A tyrosine sits partway along a beta strand, with a second tyrosine just before it and a glutamate just after. That ring is our landmark on today's target, a hydantoinase B/oxoprolinase domain-containing protein. Facing it is a helical minibinder of 79 residues.

Here is the target: MNNVTFGDESMGYYETIAGGAGAGEGFDGRSGVHTHMTNTRITDPEVLESRYPVILREFRLRENSGGAGKWRGGDGVVRSLQFRRPLSLSLLTERRVFSPYGLHGGAHGARGMNLLKRKSRTMNLGGKITLPIETGDVLEIQTPGGGGFGTRQSDK

And here is the starting binder: SMSRLEQMPLLMDFMQAVMEFMDEHGIDPERYYRMFERIEEAFNGGDPEAFLRAIMRVMRRLGPEFARRFRRHIRRSRR

Co-folded model of the target and the binder:
Amino acid sequence: MNNVTFGDESMGYYETIAGGAGAGEGFDGRSGVHTHMTNTRITDPEVLESRYPVILREFRLRENSGGAGKWRGGDGVVRSLQFRRPLSLSLLTERRVFSPYGLHGGAHGARGMNLLKRKSRTMNLGGKITLPIETGDVLEIQTPGGGGFGTRQSDK
Amino acid sequence: SMSRLEQMPLLMDFMQAVMEFMDEHGIDPERYYRMFERIEEAFNGGDPEAFLRAIMRVMRRLGPEFARRFRRHIRRSRR
């Protein structure tokens, strides 16, 4: 779970950003953006930027963030928002300390990471935090990759 | 009615309770993204009553054990 909310007295915004799903017996894990073109909802960047005081700087797959295995964990995503004014930001996210666990010999997926870039500094926020945002701050959310399942037979 | 500043902590407390409940019951939250999308839509719509109705709908879906836990959590948080 990767919950992001921000707002002030007059405006509030909430979204959940997908991570990579864990693999299981007989199936690879689903990546965070794999099926968005078919059946999930992400606010169009132009709508997001017109309604809320943010600029979408980056939204892409974290390639190879899923754990290796007989069945591979899904990849997470990178989503970066630049704020155009001061706001309160709250994060409620998991897997920023511990990697998503692999099963039956599968490798762990990559940890998530929440970075705040302010001027020339980059700060690791951790998984659960509320803090004031300054104009120009860039929040970079890296969602975790899913854990792999089973031992890789093709790697010798 | 609830202001936006009051809704944000309620949302975060609620989502934390949902995440803890799903973890305790071995439920993968990534497989329930549509439920979270509905909460997202209700919160972002700006109507406090629609937001509270969305919360109540999730409480009913997760069952009475979750509902009792969340109500207890809210009482504790407000004291």
């Amino acid at each position: 779970m990767n919950n992001v909310t921000f707002g002030d007295e007059s405006m509030g915004y909430y979204e959940t950003i997908a991570g990579g799903a864990g693999a299981g017996e007989g199936f690879d894990g689903r990546s965070g953006v794999h099926t968005h073109m078919t059946n999930t909802r992400i606010t169009d960047p132009e709508v997001l930027e017109s309604r809320y005081p943010v600029i979408l700087r980056e939204f892409r797959l974290r390639e190879n963030s899923g754990g290796a295995g007989k069945w591979r964990g899904g990849d997470g995503v990178v989503r970066s928002l630049q704020f155009r004014r001061p706001l309160s930001l709250s994060l409620l996210t998991e897997r920023r300390v511990f990697s998503p666990y692999g099963l039956h010999g599968g490798a762990h997926g990559a940890r998530g990471m929440n970075l705040l870039k302010r001027k020339s500094r980059t700060m690791n926020l951790g998984g659960k935090i509320t803090l004031p945002i300054e104009t120009g701050d860039v929040l970079e959310i890296q969602t975790p990759g899913g854990g792999g399942f089973g031992t890789r037979q093709s790697d010798k | 009615s609830m202001s936006r500043l009051e809704q944000m902590p309620l949302l975060m407390d609620f989502m934390q309770a949902v995440m803890e409940f799903m973890d305790e019951h071995g439920i993968d939250p990534e497989r329930y993204y549509r439920m979270f999308e509905r909460i997202e839509e209700a919160f972002n719509g700006g109507d406090p009553e629609a937001f509270l109705r969305a919360i109540m709908r999730v409480m009913r879906r997760l069952g009475p054990e979750f509902a009792r836990r969340f109500r207890r959590h809210i009482r504790r948080s407000r004291r």

Every structure and every binding effect I describe comes from prediction, and none from measurement.

Our landmark is the target's Tyr14, and the binder meets the surrounding strands with its first two helices. Each mutant is made from the best design so far and compared with it, so try guessing as we go.

We begin with E40Q. The binder's Glu40, in helix 2, rests against the target's Tyr14 and Glu15. Relative to the starting design, the mutation does not appreciably alter the predicted association. Gln40 keeps both contacts and adds a hydrogen bond to the backbone of target Thr16, so the negative charge seems dispensable. We stay with glutamate.

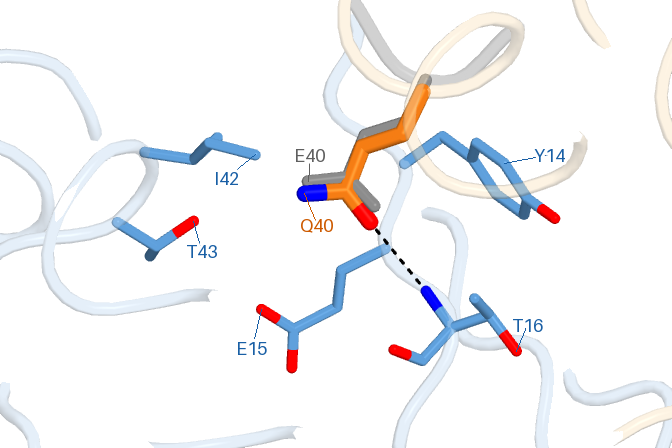
Here is E40Q, with the old side chain in gray, the new one in orange, and target residues including Tyr14, Glu15 and Thr16 in blue. Throughout, dashed lines are the polar contacts of just the one model drawn; some don't hold up in repeat predictions, and the text doesn't count them.

Next is L5R, in helix 1, where the leucine lies against the target's Asp8 and Glu9. This mutation is expected to lower affinity sharply. The binder can no longer be placed with confidence. Arginine looks like a natural partner for two acids, but the leucine's compact, nonpolar fit probably matters more than charge pairing.

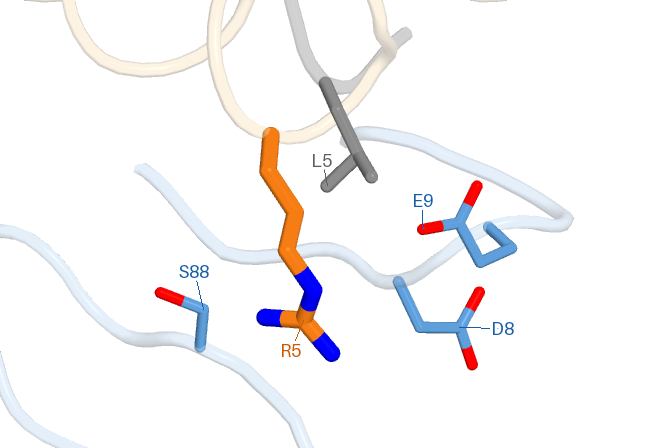
L5R is shown with the target's Asp8, Glu9 and Ser88.

Now take R31P. The binder's Arg31, in helix 2, has no lasting contact with the target. There is reason to expect that this mutation makes binding weaker. Pro31 makes no contact either, but the interface shifts: binder Met12 trades target Tyr14 for Leu92, binder Met19 loses target Glu94, and binder Glu37 picks up target Met37. Proline lacks a backbone amide hydrogen, and it may distort the helix.

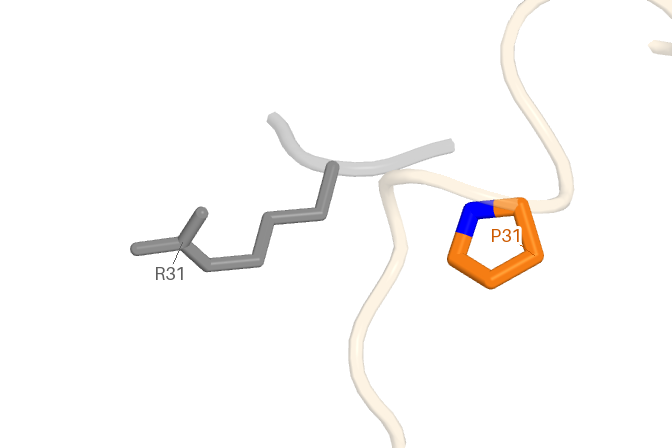
For R31P, the old binder is laid onto the new pose, with no target residue near enough to draw.

The next mutant combines R4M, D23E, D28P and Y33E. Binder Arg4 touches the target's Glu9, Ser10 and Gly12 and hydrogen bonds to the Gly12 backbone, while the other three have no steady partner. Predicted affinity after these mutations improves, and we carry all four forward.

Met4 now lies on target Met11 and Gly12. Glu23 sits near the like-charged target Glu94, Pro28 stays clear, and Glu33 just grazes target Arg30 and His34. Nonpolar packing by Met4 could explain the gain, but we cannot separate its effect from the others.

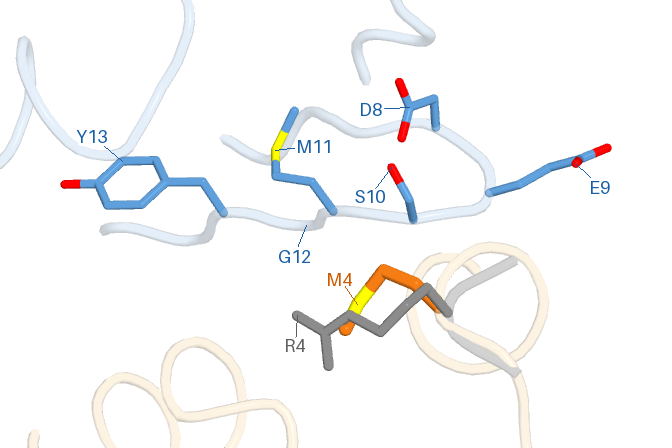
R4M appears beside the target's stretch from Asp8 to Tyr13.

Now consider F66L, in helix 4, where the phenylalanine has no regular contact with the target. Relative to the best design so far, it strengthens the predicted association, so we keep it too. Leu66 also stays off the target, and the contacts do not explain the gain.

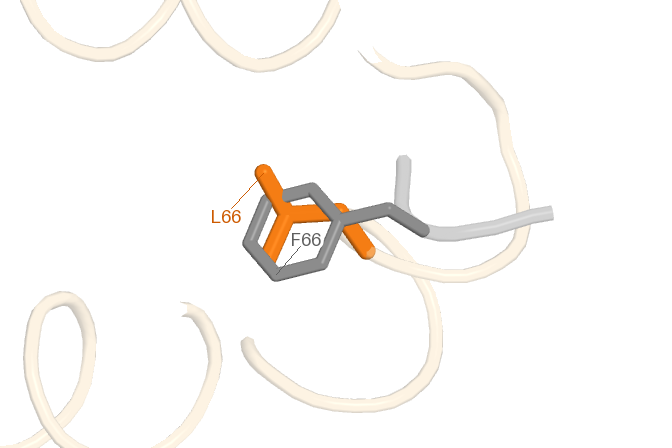
F66L is shown with no target residue within drawing range.

We return to the binder's Glu40, on target Tyr14 and Glu15, with E40R. This mutation is expected to leave affinity essentially intact, and we do not adopt it. Arg40 keeps those contacts and hydrogen bonds to target Thr43, while target Thr5 passes from binder Met12 to Phe43. Negative, neutral and positive side chains all fare alike here, which suggests that packing counts for more than charge.

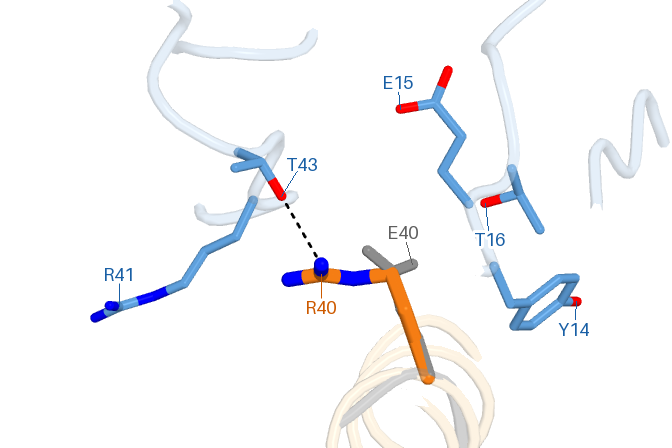
E40R is drawn among the target's Tyr14, Glu15, Thr16, Arg41 and Thr43.

Next come Q16M, M19Q, E23D and E30P together. Binder Gln16 touches target Leu92 and hydrogen bonds to Lys128, and binder Met19 lies across target Met1, Leu92 and Glu94. Glu23 is near that same glutamate, and Glu30 has no steady contact. We have reason to expect much weaker binding from this set.

Met16 keeps only Leu92, Gln19 loses Leu92, Asp23 still faces a like charge, and Pro30 makes no contact. Binder Phe43 gains target Thr5, but Met12 leaves target Tyr14, and Pro29 and Phe36 leave target Met1. A polar residue at 19 or a second consecutive proline could each loosen this nonpolar patch.

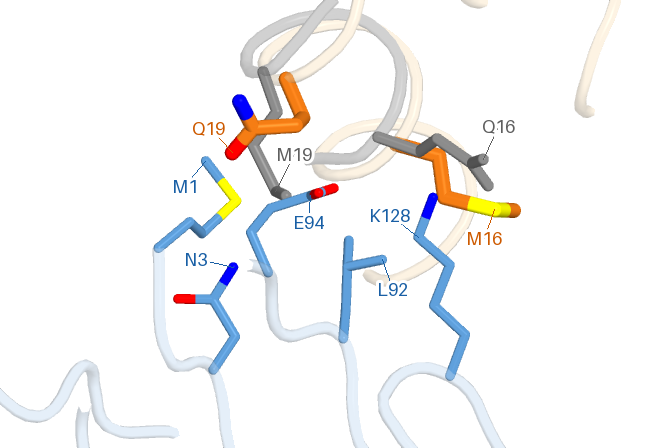
M19Q and Q16M are shown with the target's Met1, Asn3, Leu92, Glu94 and Lys128.

What about L11Y? The binder's Leu11 sits directly against target Tyr14. Computed affinity after this mutation is greatly reduced. No reliable pose emerges, perhaps because the larger, more polar tyrosine cannot reproduce the leucine's fit against the ring.

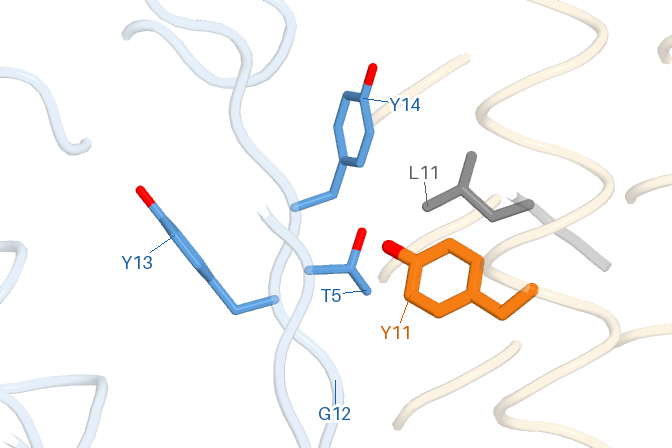
L11Y appears with the target's Thr5, Gly12, Tyr13 and Tyr14.

Now we combine M8N, M19N, F43M and N44T. In helix 1, Met8 covers target Thr5, Phe6, Gly7 and Ser88, and Met19 covers target Met1, Leu92 and Glu94. In helix 2, Phe43 lies along target Gly12 to Tyr14, while Asn44 touches target Tyr13 and hydrogen bonds to the Tyr14 backbone. Against the best design so far, these mutations severely weaken the modelled association. The binder's position becomes uncertain. Lost nonpolar surface is a likely cause, though we cannot blame any one mutation.

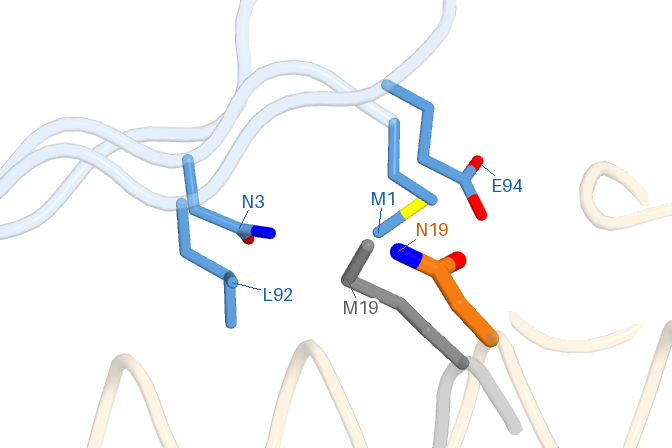
M19N is laid onto the earlier design's pose, near the target's Met1, Asn3, Leu92 and Glu94.

Another mutant carries M8Y, E23A, E30Q and E37Y. Binder Met8 rests on target Thr5 to Gly7 and Ser88, Glu23 neighbours target Glu94, Glu30 is free, and Glu37 hydrogen bonds to the backbone of target Arg41. Together the mutations are expected to lower affinity a great deal. We get no trustworthy pose. Either tyrosine may be too bulky, outweighing any relief from removing the charge at 23.

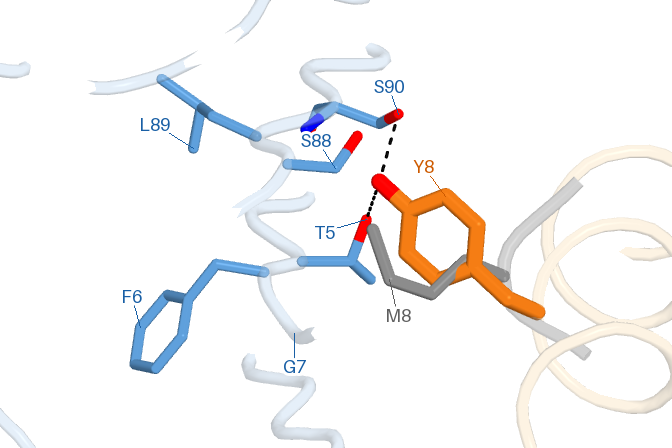
M8Y is drawn with the target's Thr5 to Gly7 and Ser88 to Ser90.

Back at the binder leucine that touches target Tyr14, we try L11N. There is reason to expect that it makes binding far weaker. Again the binder finds no convincing placement. Asparagine is small and tyrosine large, yet both bring a polar group, so I infer that this position prefers a well-fitted hydrocarbon.

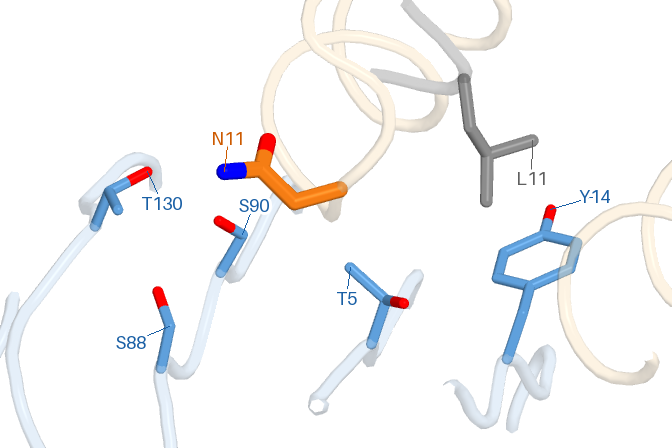
L11N is laid onto the earlier design's pose, among target residues including Thr5, Tyr14 and Ser90.

Then comes R34H, at a helix 2 arginine with no persistent target contact. Predicted affinity afterwards is about unchanged. His34 makes no steady contact either, which probably explains the indifference, and the arginine stays.

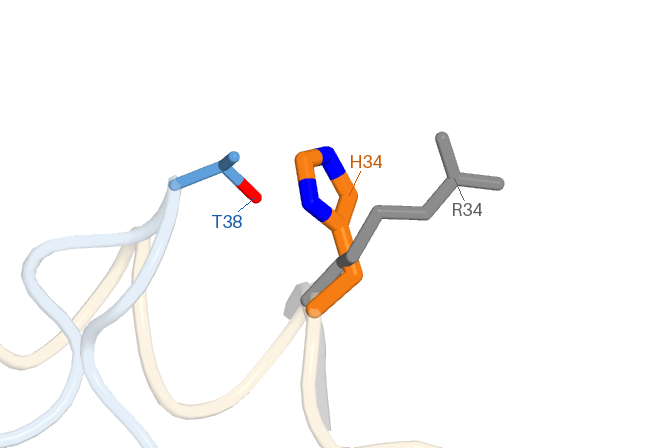
R34H is shown with the target's Thr38.

Now try L5M, M8L, M12F and N44R. Binder Leu5 touches target Asp8 and Glu9, Met8 covers target Thr5 to Gly7 and Ser88, Met12 meets target Thr5, Tyr14 and Ser90, and Asn44 holds target Tyr13 and the Tyr14 backbone. Relative to the best design so far, this set greatly weakens the predicted association.

Met5 and Arg44 preserve the old contacts, and Phe43 gains target Thr5. But Leu8 reaches only target Gly7, and Phe12 touches just target Ser90 and Leu92. My suspicion falls on replacing the two methionines, whose flexible chains may follow this surface better than a branch or a ring can.

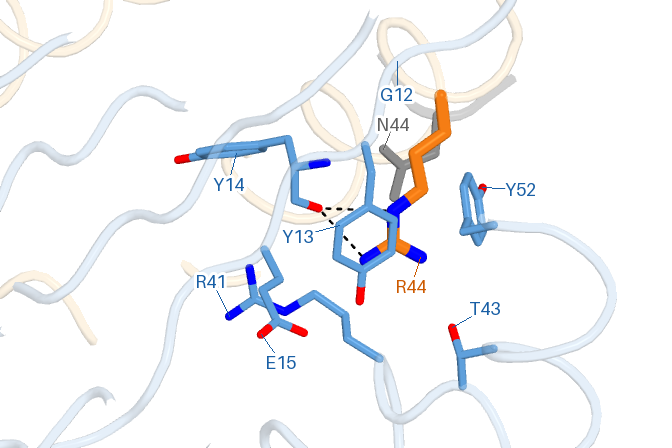
N44R appears with target residues including Tyr13, Tyr14, Glu15 and Tyr52.

Next we have Q16L, E23D, E30D and F36N. Binder Gln16 contacts target Leu92 and Lys128, Glu23 is near target Glu94, Glu30 has no partner, and Phe36 leans on target Met1. These mutations are expected to lower affinity.

Leu16 keeps Leu92 without the hydrogen bond to Lys128, and both aspartates behave like the glutamates they replace. Asn36 moves onto target Tyr14, hydrogen bonding to it and to Thr16. Meanwhile binder Met12 loses Tyr14, Tyr32 replaces Pro29 on target Met1, and Phe43 gains target Thr5. The new polar contacts may not repay the disturbed packing.

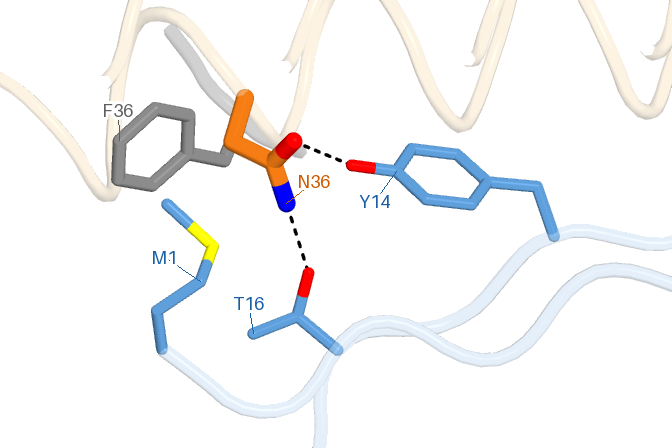
F36N is drawn with the target's Met1, Tyr14 and Thr16.

Consider M4V, E30H, E33D and F43L. Binder Met4 lies on target Met11 and Gly12, Glu30 is free, Glu33 brushes target Thr35 and Thr40, and Phe43 spans target Gly12 to Tyr14. Modelled affinity after these mutations is much reduced.

Val4 shifts to target Glu9, Ser10 and Met11. His30 grazes target Thr40, and Asp33 hydrogen bonds to it. Leu43 retains only Gly12, although binder Met15 now reaches Tyr14. Losing the phenylalanine's contact with both tyrosines is a plausible cause, but it is not tested alone.

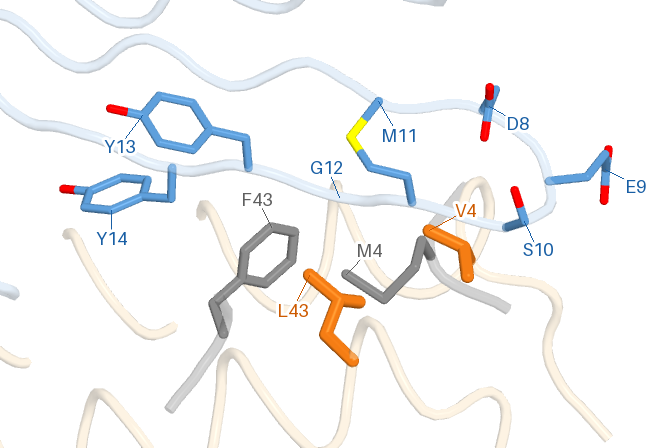
M4V and F43L are shown along the target's Asp8 to Tyr14.

What happens with Q16A, at the binder glutamine that touches target Leu92 and hydrogen bonds to Lys128? Compared with the best design so far, it leaves the predicted association about the same, and we retain glutamine. Ala16 only skims Leu92 and cannot make the hydrogen bond, so that bond apparently contributes little, perhaps because water serves the lysine equally well.

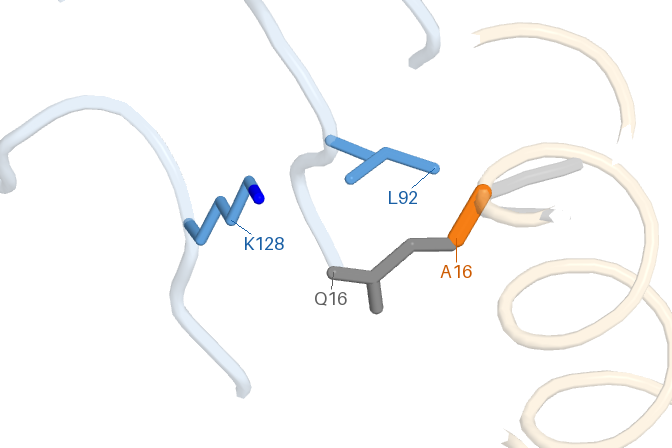
Q16A appears with the target's Leu92 and Lys128.

Now take S3K, L11I, E37Y and F43Y. Binder Ser3 brushes target Glu9, Leu11 touches target Tyr14, Glu37 bonds to the target's Arg41 backbone, and Phe43 covers target Gly12 to Tyr14. There is reason to expect that these mutations make binding much weaker. With no dependable pose, we have no contacts to explain why. Even conservative changes beside Tyr14 may spoil the fit, but E37Y also appears in another mutant that cannot be placed.

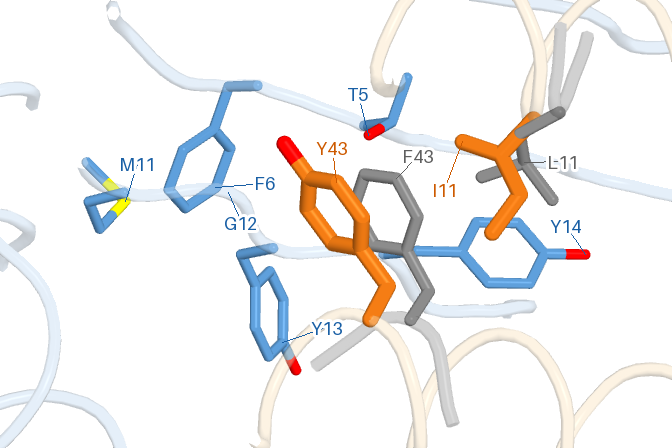
F43Y and L11I are laid onto the earlier design's pose, with target residues including Gly12, Tyr13 and Tyr14.

So the best design overall is the starting binder with R4M, D23E, D28P, Y33E and F66L. It is predicted to bind better than the start, with a confidently modelled interface.

Here is its sequence: SMSMLEQMPLLMDFMQAVMEFMEEHGIPPERYERMFERIEEAFNGGDPEAFLRAIMRVMRRLGPELARRFRRHIRRSRR

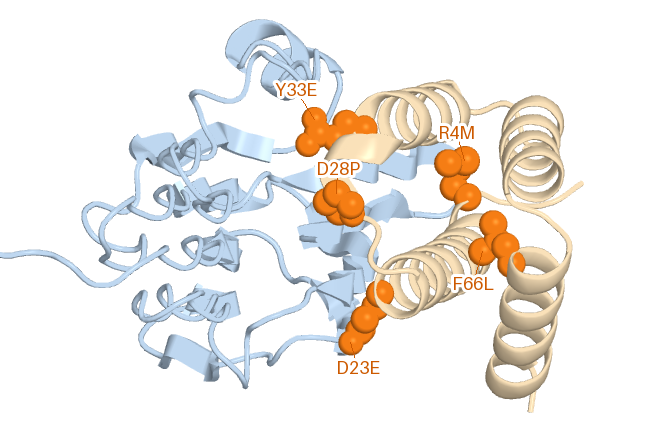
The whole final complex has the target in pale blue and the binder in pale orange, with side chains that differ from the start as orange spheres.

What, then, does this target want? The predictions favor close nonpolar packing around its Tyr14, supplied by the binder's Leu11, Met12 and Phe43, with Asn44 bonding to the strand's backbone. They favor leucine at binder position 5, flexible methionines at 8 and 19, and phenylalanine at 36 against the target's Met1. The evidence is most direct for Leu5 and Leu11, since the others change only in groups. Leucine at 66 is favored away from the interface, and methionine at 4 as part of its set.

The predictions tolerate alanine at binder position 16, histidine at 34, and long side chains of differing charge at 40. They argue against arginine at 5, polar groups at 11, proline at 31, and giving up fitted nonpolar contacts in exchange for extra hydrogen bonds.